The target is the IIA component of a bacterial cellobiose PTS family porter, and the binder is a nanobody, numbered sequentially along its chain.

Target sequence: MKKEDLQLAAFEIILNSGNARTLVHEAFNAMRDKNNQLAKQKLQEANDELLKAHQAQTDLLQEYANGTEIEMEIIMVHAQDHLMTTMTLREVAIEMLTLYQKVNEKGISS

Starting nanobody: DVQLVESGGGLVQAGGSLRLSCAASGFDFSNSDMYWGRQAPGKGREWVSGISPDESITAYASSVKGRFTISRDNAKNTLYLQMNNLKPEDTALYYCARTDTEEDGMVYWGQGTQVTVSS

A model of the two together, with the target as the first chain:
């Protein structure tokens, strides 16, 4: 795999993961505003963006499995870290939505 | 406040050219990765092109490679997209976007500029 092709994959992962991270933060904002339906929508949209980033990663793994030599670049390591931390942030946000729903039912929020 | 303002869109016949601009403010443009994306009617937003801060890395979606050229002017905080040999399937609202993975890792999108390619 050419260095340029690896850099291209890294850009795609960073962009899609970053877009998902923005959507997760919008979901947190929606939770704070007691708009749980919007929060759910934002978390689903974030998942859709993460699937795009994950597809780029899957394509890279398929090239490796097909015998393509892949020279790891530090930008790709950074891209993978960005993807994994964003996936984790979304998982935490899903649990926080449940917590906000329980708090809002009991009138404890604020 | 991050602001991204796209311009240069319009109506053009197939085979024509347009040059899009994105004026950036409110962040460290010269140290940010910059992107162009687009959204065709009834479809989701798709990635078009990206460029590193020092311009050493440029990348293009396969559908536009060889026809579009991304560039930037760090002195003017401006991102460009030269679009040549335009096709009707290039019709979309074109957005510039900024990400800085060293800060918040989020992507900020502009409002977009409309490009319409008639057959």
């Amino acid at each position: 795999m050419k260095k340029e092709d690896l850099q291209l994959a890294a850009f795609e992962i960073i962009l899609n993961s970053g877009n998902a991270r923005t959507l997760v933060h919008e979901a947190f904002n929606a939770m704070r505003d007691k708009n749980n339906q919007l929060a759910k929508q934002k978390l689903q949209e974030a998942n859709d963006e993460l699937l795009k980033a994950h597809q780029a990663q899957t394509d890279l793994l398929q090239e490796y499995a097909n015998g393509t030599e892949i020279e790891m670049e530090i930008i790709m390591v950074h891209a993978q870290d960005h993807l994994m931390t964003t996936m984790t942030l979304r998982e935490v946000a899903i649990e926080m939505l449940t917590l906000y729903q329980k708090v809002n039912e009991k009138g404890i929020s604020s | 406040d991050v602001q991204l303002v796209e311009s240069g869109g319009g109506l053009v016949q197939a085979g024509g050219s347009l040059r899009l601009s994105c004026a950036a403010s409110g962040f460290d443009f010269s140290n940010s990765d910059m992107y162009w994306g687009r959204q065709a009617p009834g479809k989701g937003r798709e990635w078009v092109s990206g460029i590193s801060p020092d311009e050493s890395i440029t990348a293009y979606a396969s559908s536009v490679k060889g026809r579009f050229t991304i560039s930037r002017d760090n002195a003017k905080n401006t991102l460009y997209l030269q679009m040549n040999n335009l096709k009707p399937e290039d019709t979309a609202l074109y957005y510039c976007a900024r990400t800085d993975t060293e800060e918040d890792g989020m992507v900020y999108w502009g409002q977009g500029t409309q490009v319409t390619v008639s057959s």

The site lies on the target's helices. Target residues Leu8, Phe11, Ile14 and Leu15 form a hydrophobic patch, which leads past Gly18 to a more polar surface of Asn19, Arg21, Thr22 and His25, with His78 and His82 nearby. The nanobody covers the patch with framework residues and all three complementarity-determining regions (CDRs), and CDR3 extends over the polar surface. Binding was never measured, so every structure and effect described here is a computed prediction. Each variant is built on the best design so far, the incumbent, and compared with it.

Variant 1 combines T99V and V107A in CDR3, and in a word its predicted binding is better. Binder Thr99 touches target Ile14, whereas valine, with a methyl in place of the hydroxyl, also reaches Leu15. Binder Ala107 gives up Leu15 but gains a backbone-to-backbone hydrogen bond with target Gly18, suggesting that a smaller side chain lets the loop approach the helix. Either substitution could be responsible, and both are carried forward.

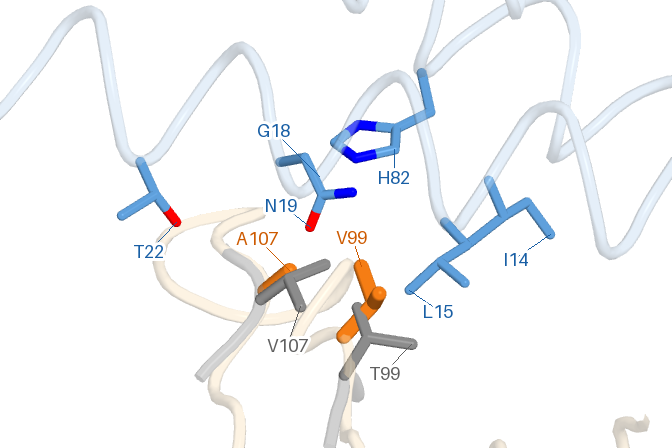
T99V and V107A, with old side chains in gray, new ones in orange, and target residues including Ile14, Leu15 and Gly18 in blue. Each close-up shows one of several predicted models, with close polar atoms joined by dashes; the text goes by what most predictions agree on, which may be fewer bonds.

Once S52N and A107V are made in variant 2, the modelled interaction is weakened. Binder position 52, in CDR2, only grazes target Phe11 with either side chain. Binder Val107 recovers target Leu15 but loses the hydrogen bond to Gly18, which makes it the likelier cause. The incumbent stands.

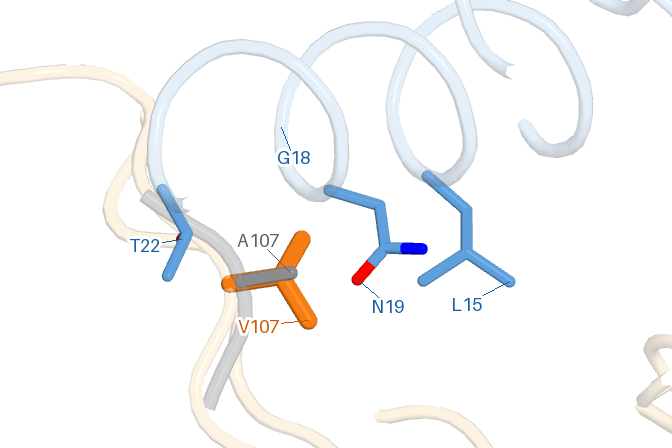
A107V beside target Leu15, Gly18, Asn19 and Thr22.

Applied to the incumbent, Y35R and M106D (variant 3) are predicted to be highly detrimental to binding. Binder Tyr35, in CDR1, lies against target Phe11 and Leu15, while Met106, in CDR3, rests on target Arg21, Thr22 and His25. The variant cannot be placed reliably, so its contacts are unknown. Both substitutions put charges where neutral side chains pack, and the cost of stripping water from them is a plausible explanation.

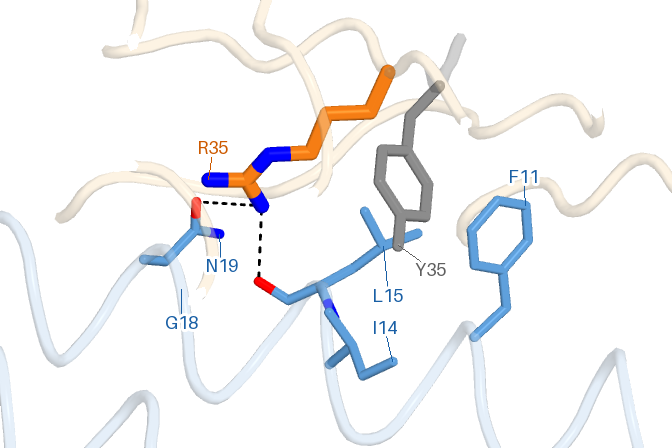
Y35R near target Phe11, Ile14 and Leu15.

Against the incumbent, variant 4, with D33F and M106R, likely wins on predicted binding. In CDR1, binder Asp33 touches only target Phe11, but phenylalanine extends to Ile14, Ile75 and His78, bringing a nonpolar ring to a largely nonpolar surface. Binder Tyr35 also gains a hydrogen bond to the backbone of target Phe11. Binder Arg106 keeps methionine's partners, presumably through its long aliphatic stem. The contacts point to D33F, although its effect is not isolated, and both substitutions join the incumbent.

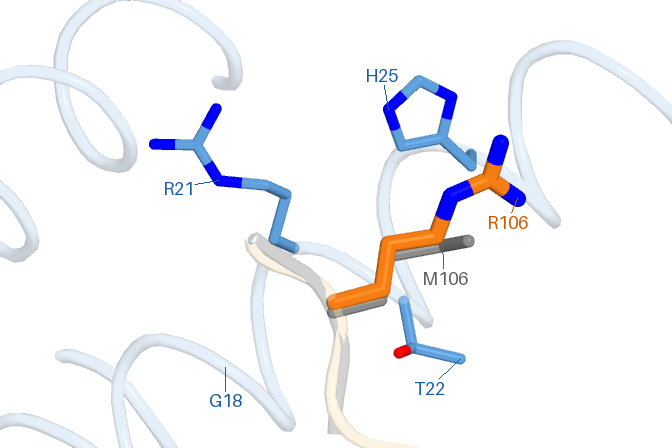
M106R beside target Arg21, Thr22 and His25.

For variant 5, R106M with A107V, the one-word prediction is worse. Binder Met106 touches the same residues as arginine, while Val107 again forfeits the hydrogen bond to target Gly18. Both Val107 and framework Trp47 pick up target Leu15, but this extra packing apparently does not compensate.

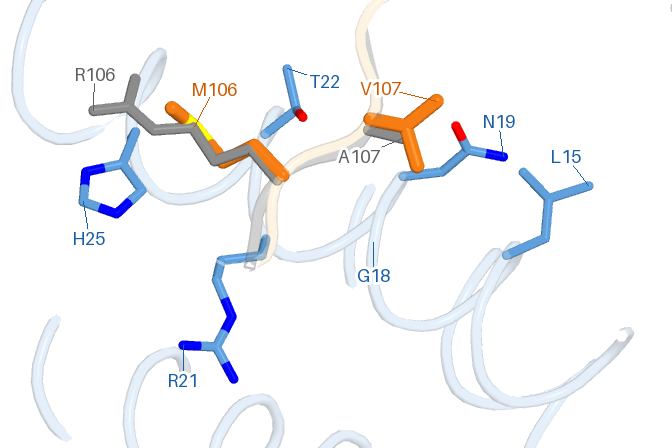
R106M and A107V with target Leu15, Gly18, Arg21, Thr22 and His25.

With Y35W and T101I in place in variant 6, the computed interaction is about as strong as the incumbent's. Binder Trp35, which like tyrosine is an aromatic hydrogen bond donor, keeps the bond to target Phe11 and adds contact with Ile14. In CDR3, Ile101 also meets target Ile14, but abandons threonine's contacts with His78 and His82. Binder Phe33 loses target Ile14 and His78, and binder Trp47 loses a hydrogen bond to target Glu12. Gains and losses may cancel, and neither substitution is kept.

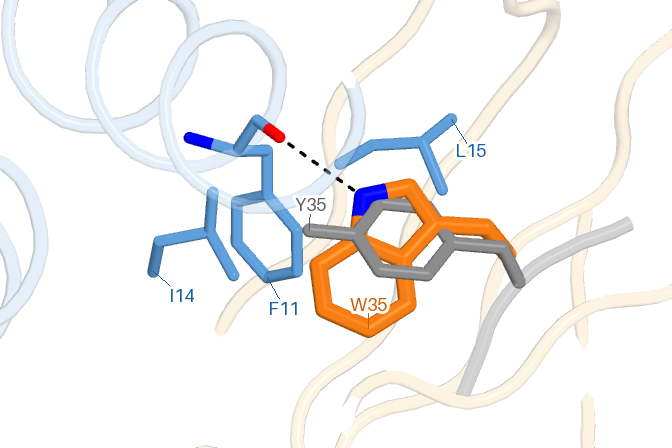
Y35W beside target Phe11, Ile14 and Leu15.

In variant 7, Y35F and V99K are predicted to be very harmful to binding, and no dependable complex emerges. Phenylalanine lacks the hydroxyl that binder Tyr35 can offer the target backbone. Lysine brings a charge to the place where binder Val99 meets target Ile14 and Leu15. Burying that charge is probably costly, but the two effects cannot be separated.

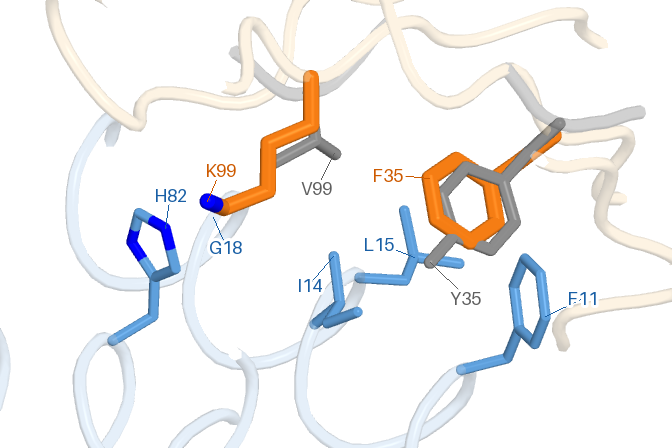
Y35F and V99K near target Phe11, Ile14 and Leu15.

Set against the incumbent, F33H with A107F (variant 8) is expected to lose on binding by a wide margin. Its position on the target is uncertain, so only the old contacts offer guidance. Binder Ala107 sits close against target Gly18, where a phenyl ring would probably clash, and histidine is a more polar partner for the surface that binder Phe33 covers.

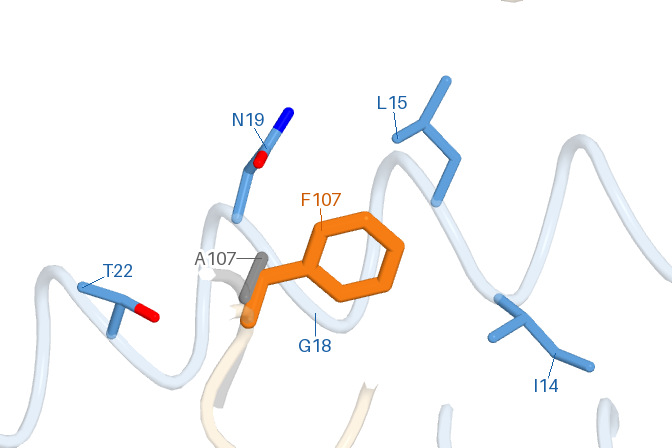
A107F near target Leu15, Gly18, Asn19 and Thr22.

Variant 9 places G50K and S52P in CDR2, and the prediction, in brief, is far worse. Binder Gly50 and Ser52 only brush target Phe11, and the variant yields no trustworthy arrangement to inspect. Lysine may find no room where glycine fits, and proline may distort the loop. Positions with little contact are not necessarily free to vary.

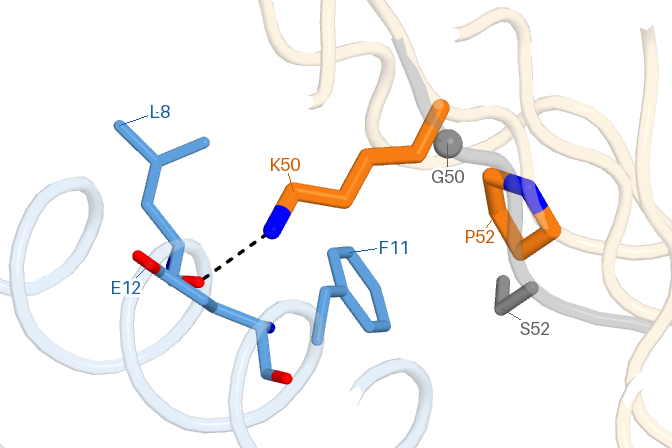
G50K and S52P near target Leu8, Phe11 and Glu12.

Once F33Y and V99I are introduced in variant 10, predicted binding is undermined. Binder Tyr33 still meets target Phe11, Ile14, Ile75 and His78, and binder Ile99 still meets target Ile14 and Leu15. The contacts therefore do not explain the result, though an added hydroxyl or extra bulk may fit less comfortably.

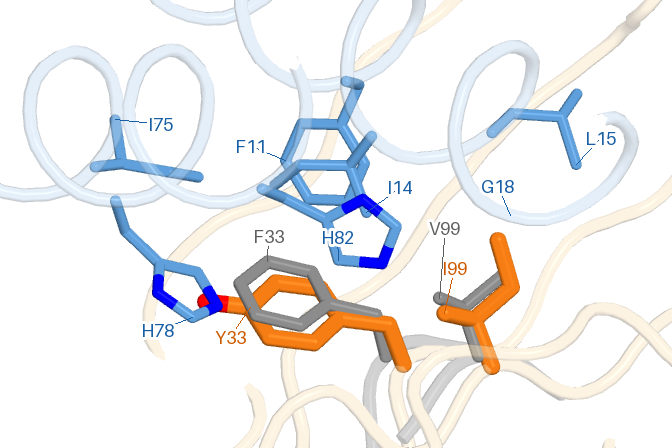
F33Y and V99I with target Phe11, Ile14, Leu15, Ile75 and His78.

Applied together in variant 11, F33V and I51V are predicted to be detrimental to binding. Binder position 51, in CDR2, stays at the margin of target Phe11. Binder Val33 retains target Phe11 but falls short of Ile14, Ile75 and His78, and binder Thr101 loses its hydrogen bond to that histidine. Position 33 seems to need reach as well as hydrophobicity.

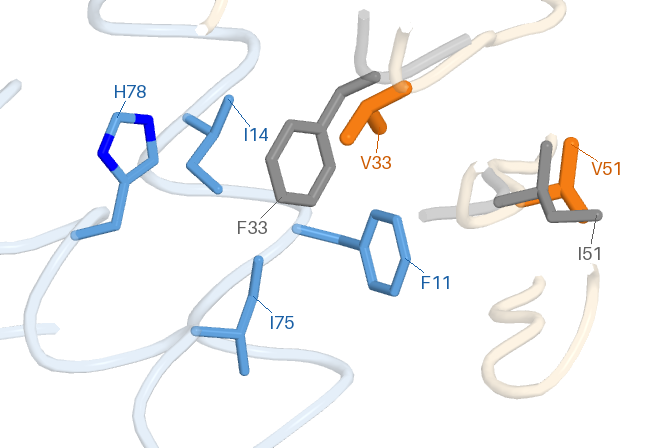
F33V and I51V with target Phe11, Ile14, Ile75 and His78.

Compared with the incumbent, Y35V with A107T (variant 12) likely loses heavily on modelled binding. Binder Thr107 preserves the hydrogen bond to target Gly18 and adds one to the Asn19 backbone. Binder Val35, however, loses target Leu15 and the hydrogen bond to Phe11. Elsewhere, binder Phe33 leaves target Ile14 and His78, binder Trp47 trades its bond to target Glu12 for contact with Leu15, and binder Asp100 engages target His78. Removing the ring at position 35 may cost more than the new hydrogen bonds repay.

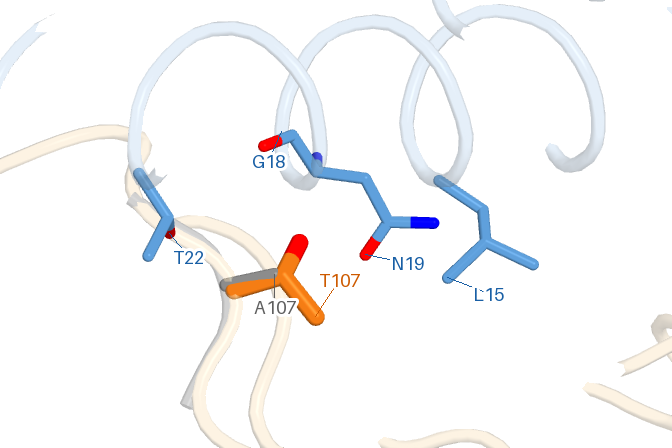
A107T beside target Leu15, Gly18, Asn19 and Thr22.

Variant 13 carries E55G and T101L, and its predicted binding can be summed up as better. Binder position 55, in CDR2, has no lasting target contact before or after. Binder Leu101 gives up threonine's hydrogen bond to target His78 but still lies against His78 and His82 and now reaches Ile14, while binder Phe33 withdraws from that first histidine. Broader packing plausibly outweighs the lost bond, although E55G could act indirectly. Both substitutions are carried forward.

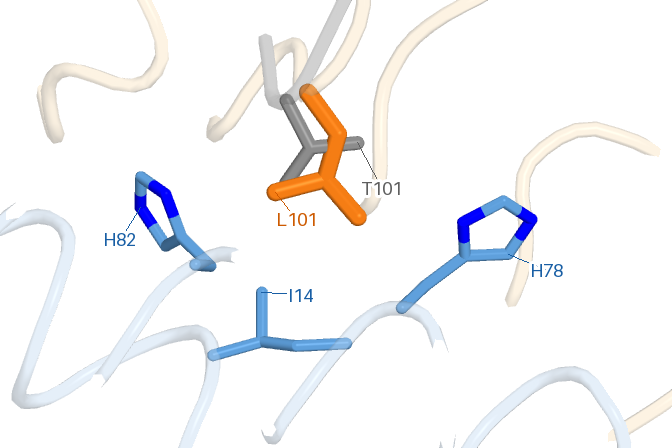
T101L beside target Ile14, His78 and His82.

After L101I and D104F are made in variant 14, the computed interaction is weaker. Binder Ile101 touches only target His78, perhaps because it branches closer to the backbone than leucine does. In the same loop, Asp104 scarcely meets target Arg21, whereas Phe104 hydrogen bonds to it through the binder backbone. Neighboring Gly105, however, loses its backbone hydrogen bond to target His82.

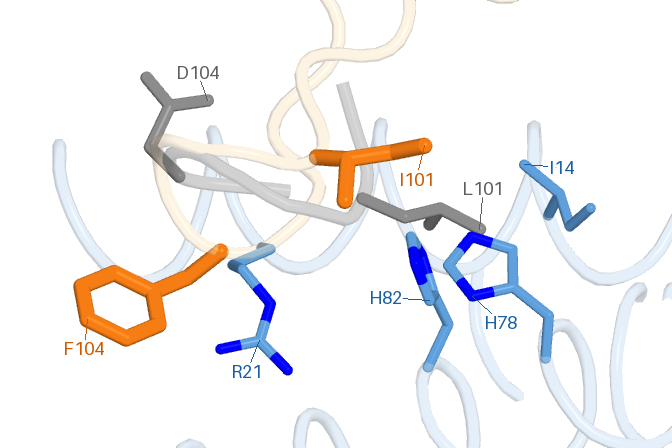
L101I and D104F with target Ile14, Arg21, His78 and His82.

In variant 15, V99I and G105A are predicted to be unfavorable for binding. Binder Ile99 keeps valine's partners, while Ala105 exchanges the hydrogen bond to target His82 for packing against Arg21 and His82. Glycine may permit a backbone shape that this bond requires, but V99I also appears in variant 10 and could share the blame.

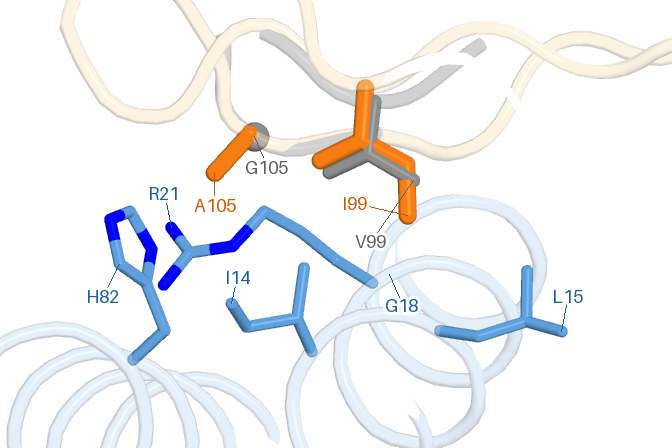
V99I and G105A with target Ile14, Leu15, Arg21 and His82.

Against the incumbent, D104L with R106L (variant 16) likely loses badly on predicted binding. Binder Leu104 gains a backbone hydrogen bond to target Arg21 and contact with His25, and binder Leu106 retains arginine's partners. The visible loss is at binder Leu101, which leaves target Ile14 and His82. CDR3 may have shifted, though the contacts only partly explain so large a drop.

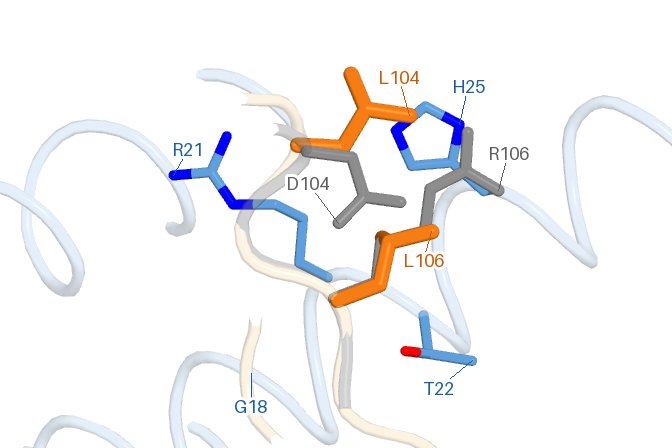
D104L and R106L near target Arg21, Thr22 and His25.

Variant 17 repeats R106M and A107V on the present incumbent, and in a word the prediction is worse. Binder Met106 keeps the same partners, and this time Val107 retains the hydrogen bond to target Gly18, so losing that bond cannot be the whole explanation for this pair. Binder Val107 gains target Leu15 as binder Val99 loses it, and binder Ile57 gains target Ile75. The larger side chain may alter how the nanobody sits, or arginine may contribute something the contacts do not reveal.

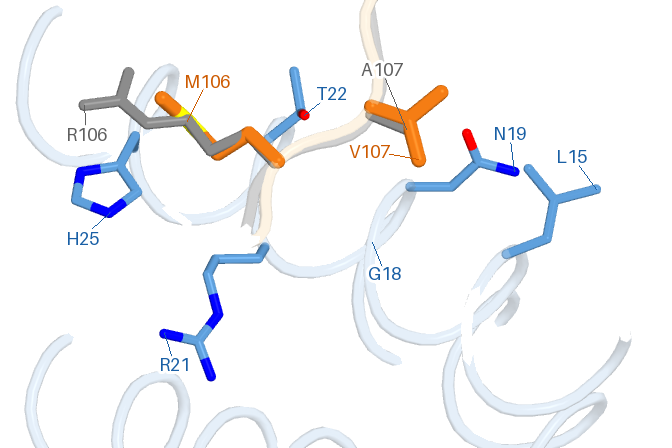
R106M and A107V beside target Leu15, Gly18, Asn19, Arg21 and His25.

The best design overall is variant 13, which carries D33F, E55G, T99V, T101L, M106R and V107A. It is predicted to bind far better than the starting nanobody, and its interface is modelled with confidence.

Final nanobody: DVQLVESGGGLVQAGGSLRLSCAASGFDFSNSFMYWGRQAPGKGREWVSGISPDGSITAYASSVKGRFTISRDNAKNTLYLQMNNLKPEDTALYYCARVDLEEDGRAYWGQGTQVTVSS

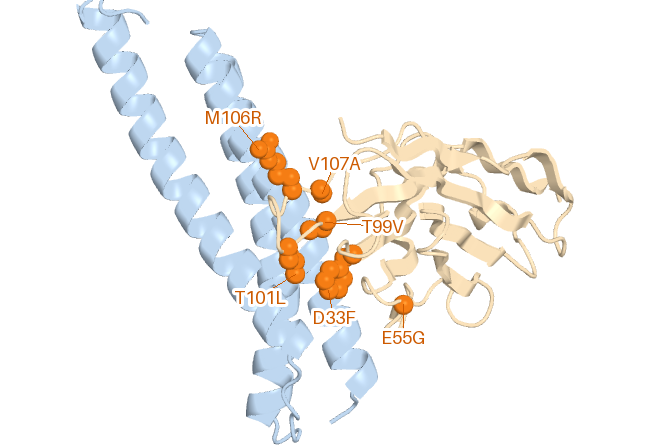
The final complex, with the target in pale blue, the binder in pale orange, and side chains that differ from the start as orange spheres.

The predictions favor a binder that covers target Phe11, Ile14 and Leu15 with closely fitted, largely nonpolar side chains. On the binder, that means phenylalanine at 33, an aromatic hydrogen bond donor at 35 (tyrosine, or possibly tryptophan), valine at 99, and leucine at 101 to span target Ile14, His78 and His82. Further along CDR3, they favor glycine at 105, arginine at 106 and a small alanine at 107, with backbone hydrogen bonds to target His82, Gly18 and Thr22.

Untested binder positions complete the modelled interface. Ile57 and Ala59 lie against target Phe11, while framework Trp47, Lys65 and Trp109 make polar contacts with target Glu12, Glu4 and Asn19, respectively.

The predictions disfavor variants with a positive charge at binder position 35, 50 or 99, proline at 52, valine in place of the ring at 33 or 35, aspartate or leucine at 106, or a side chain larger than alanine at 107. Because every variant changes two residues, these preferences are inferences from paired substitutions.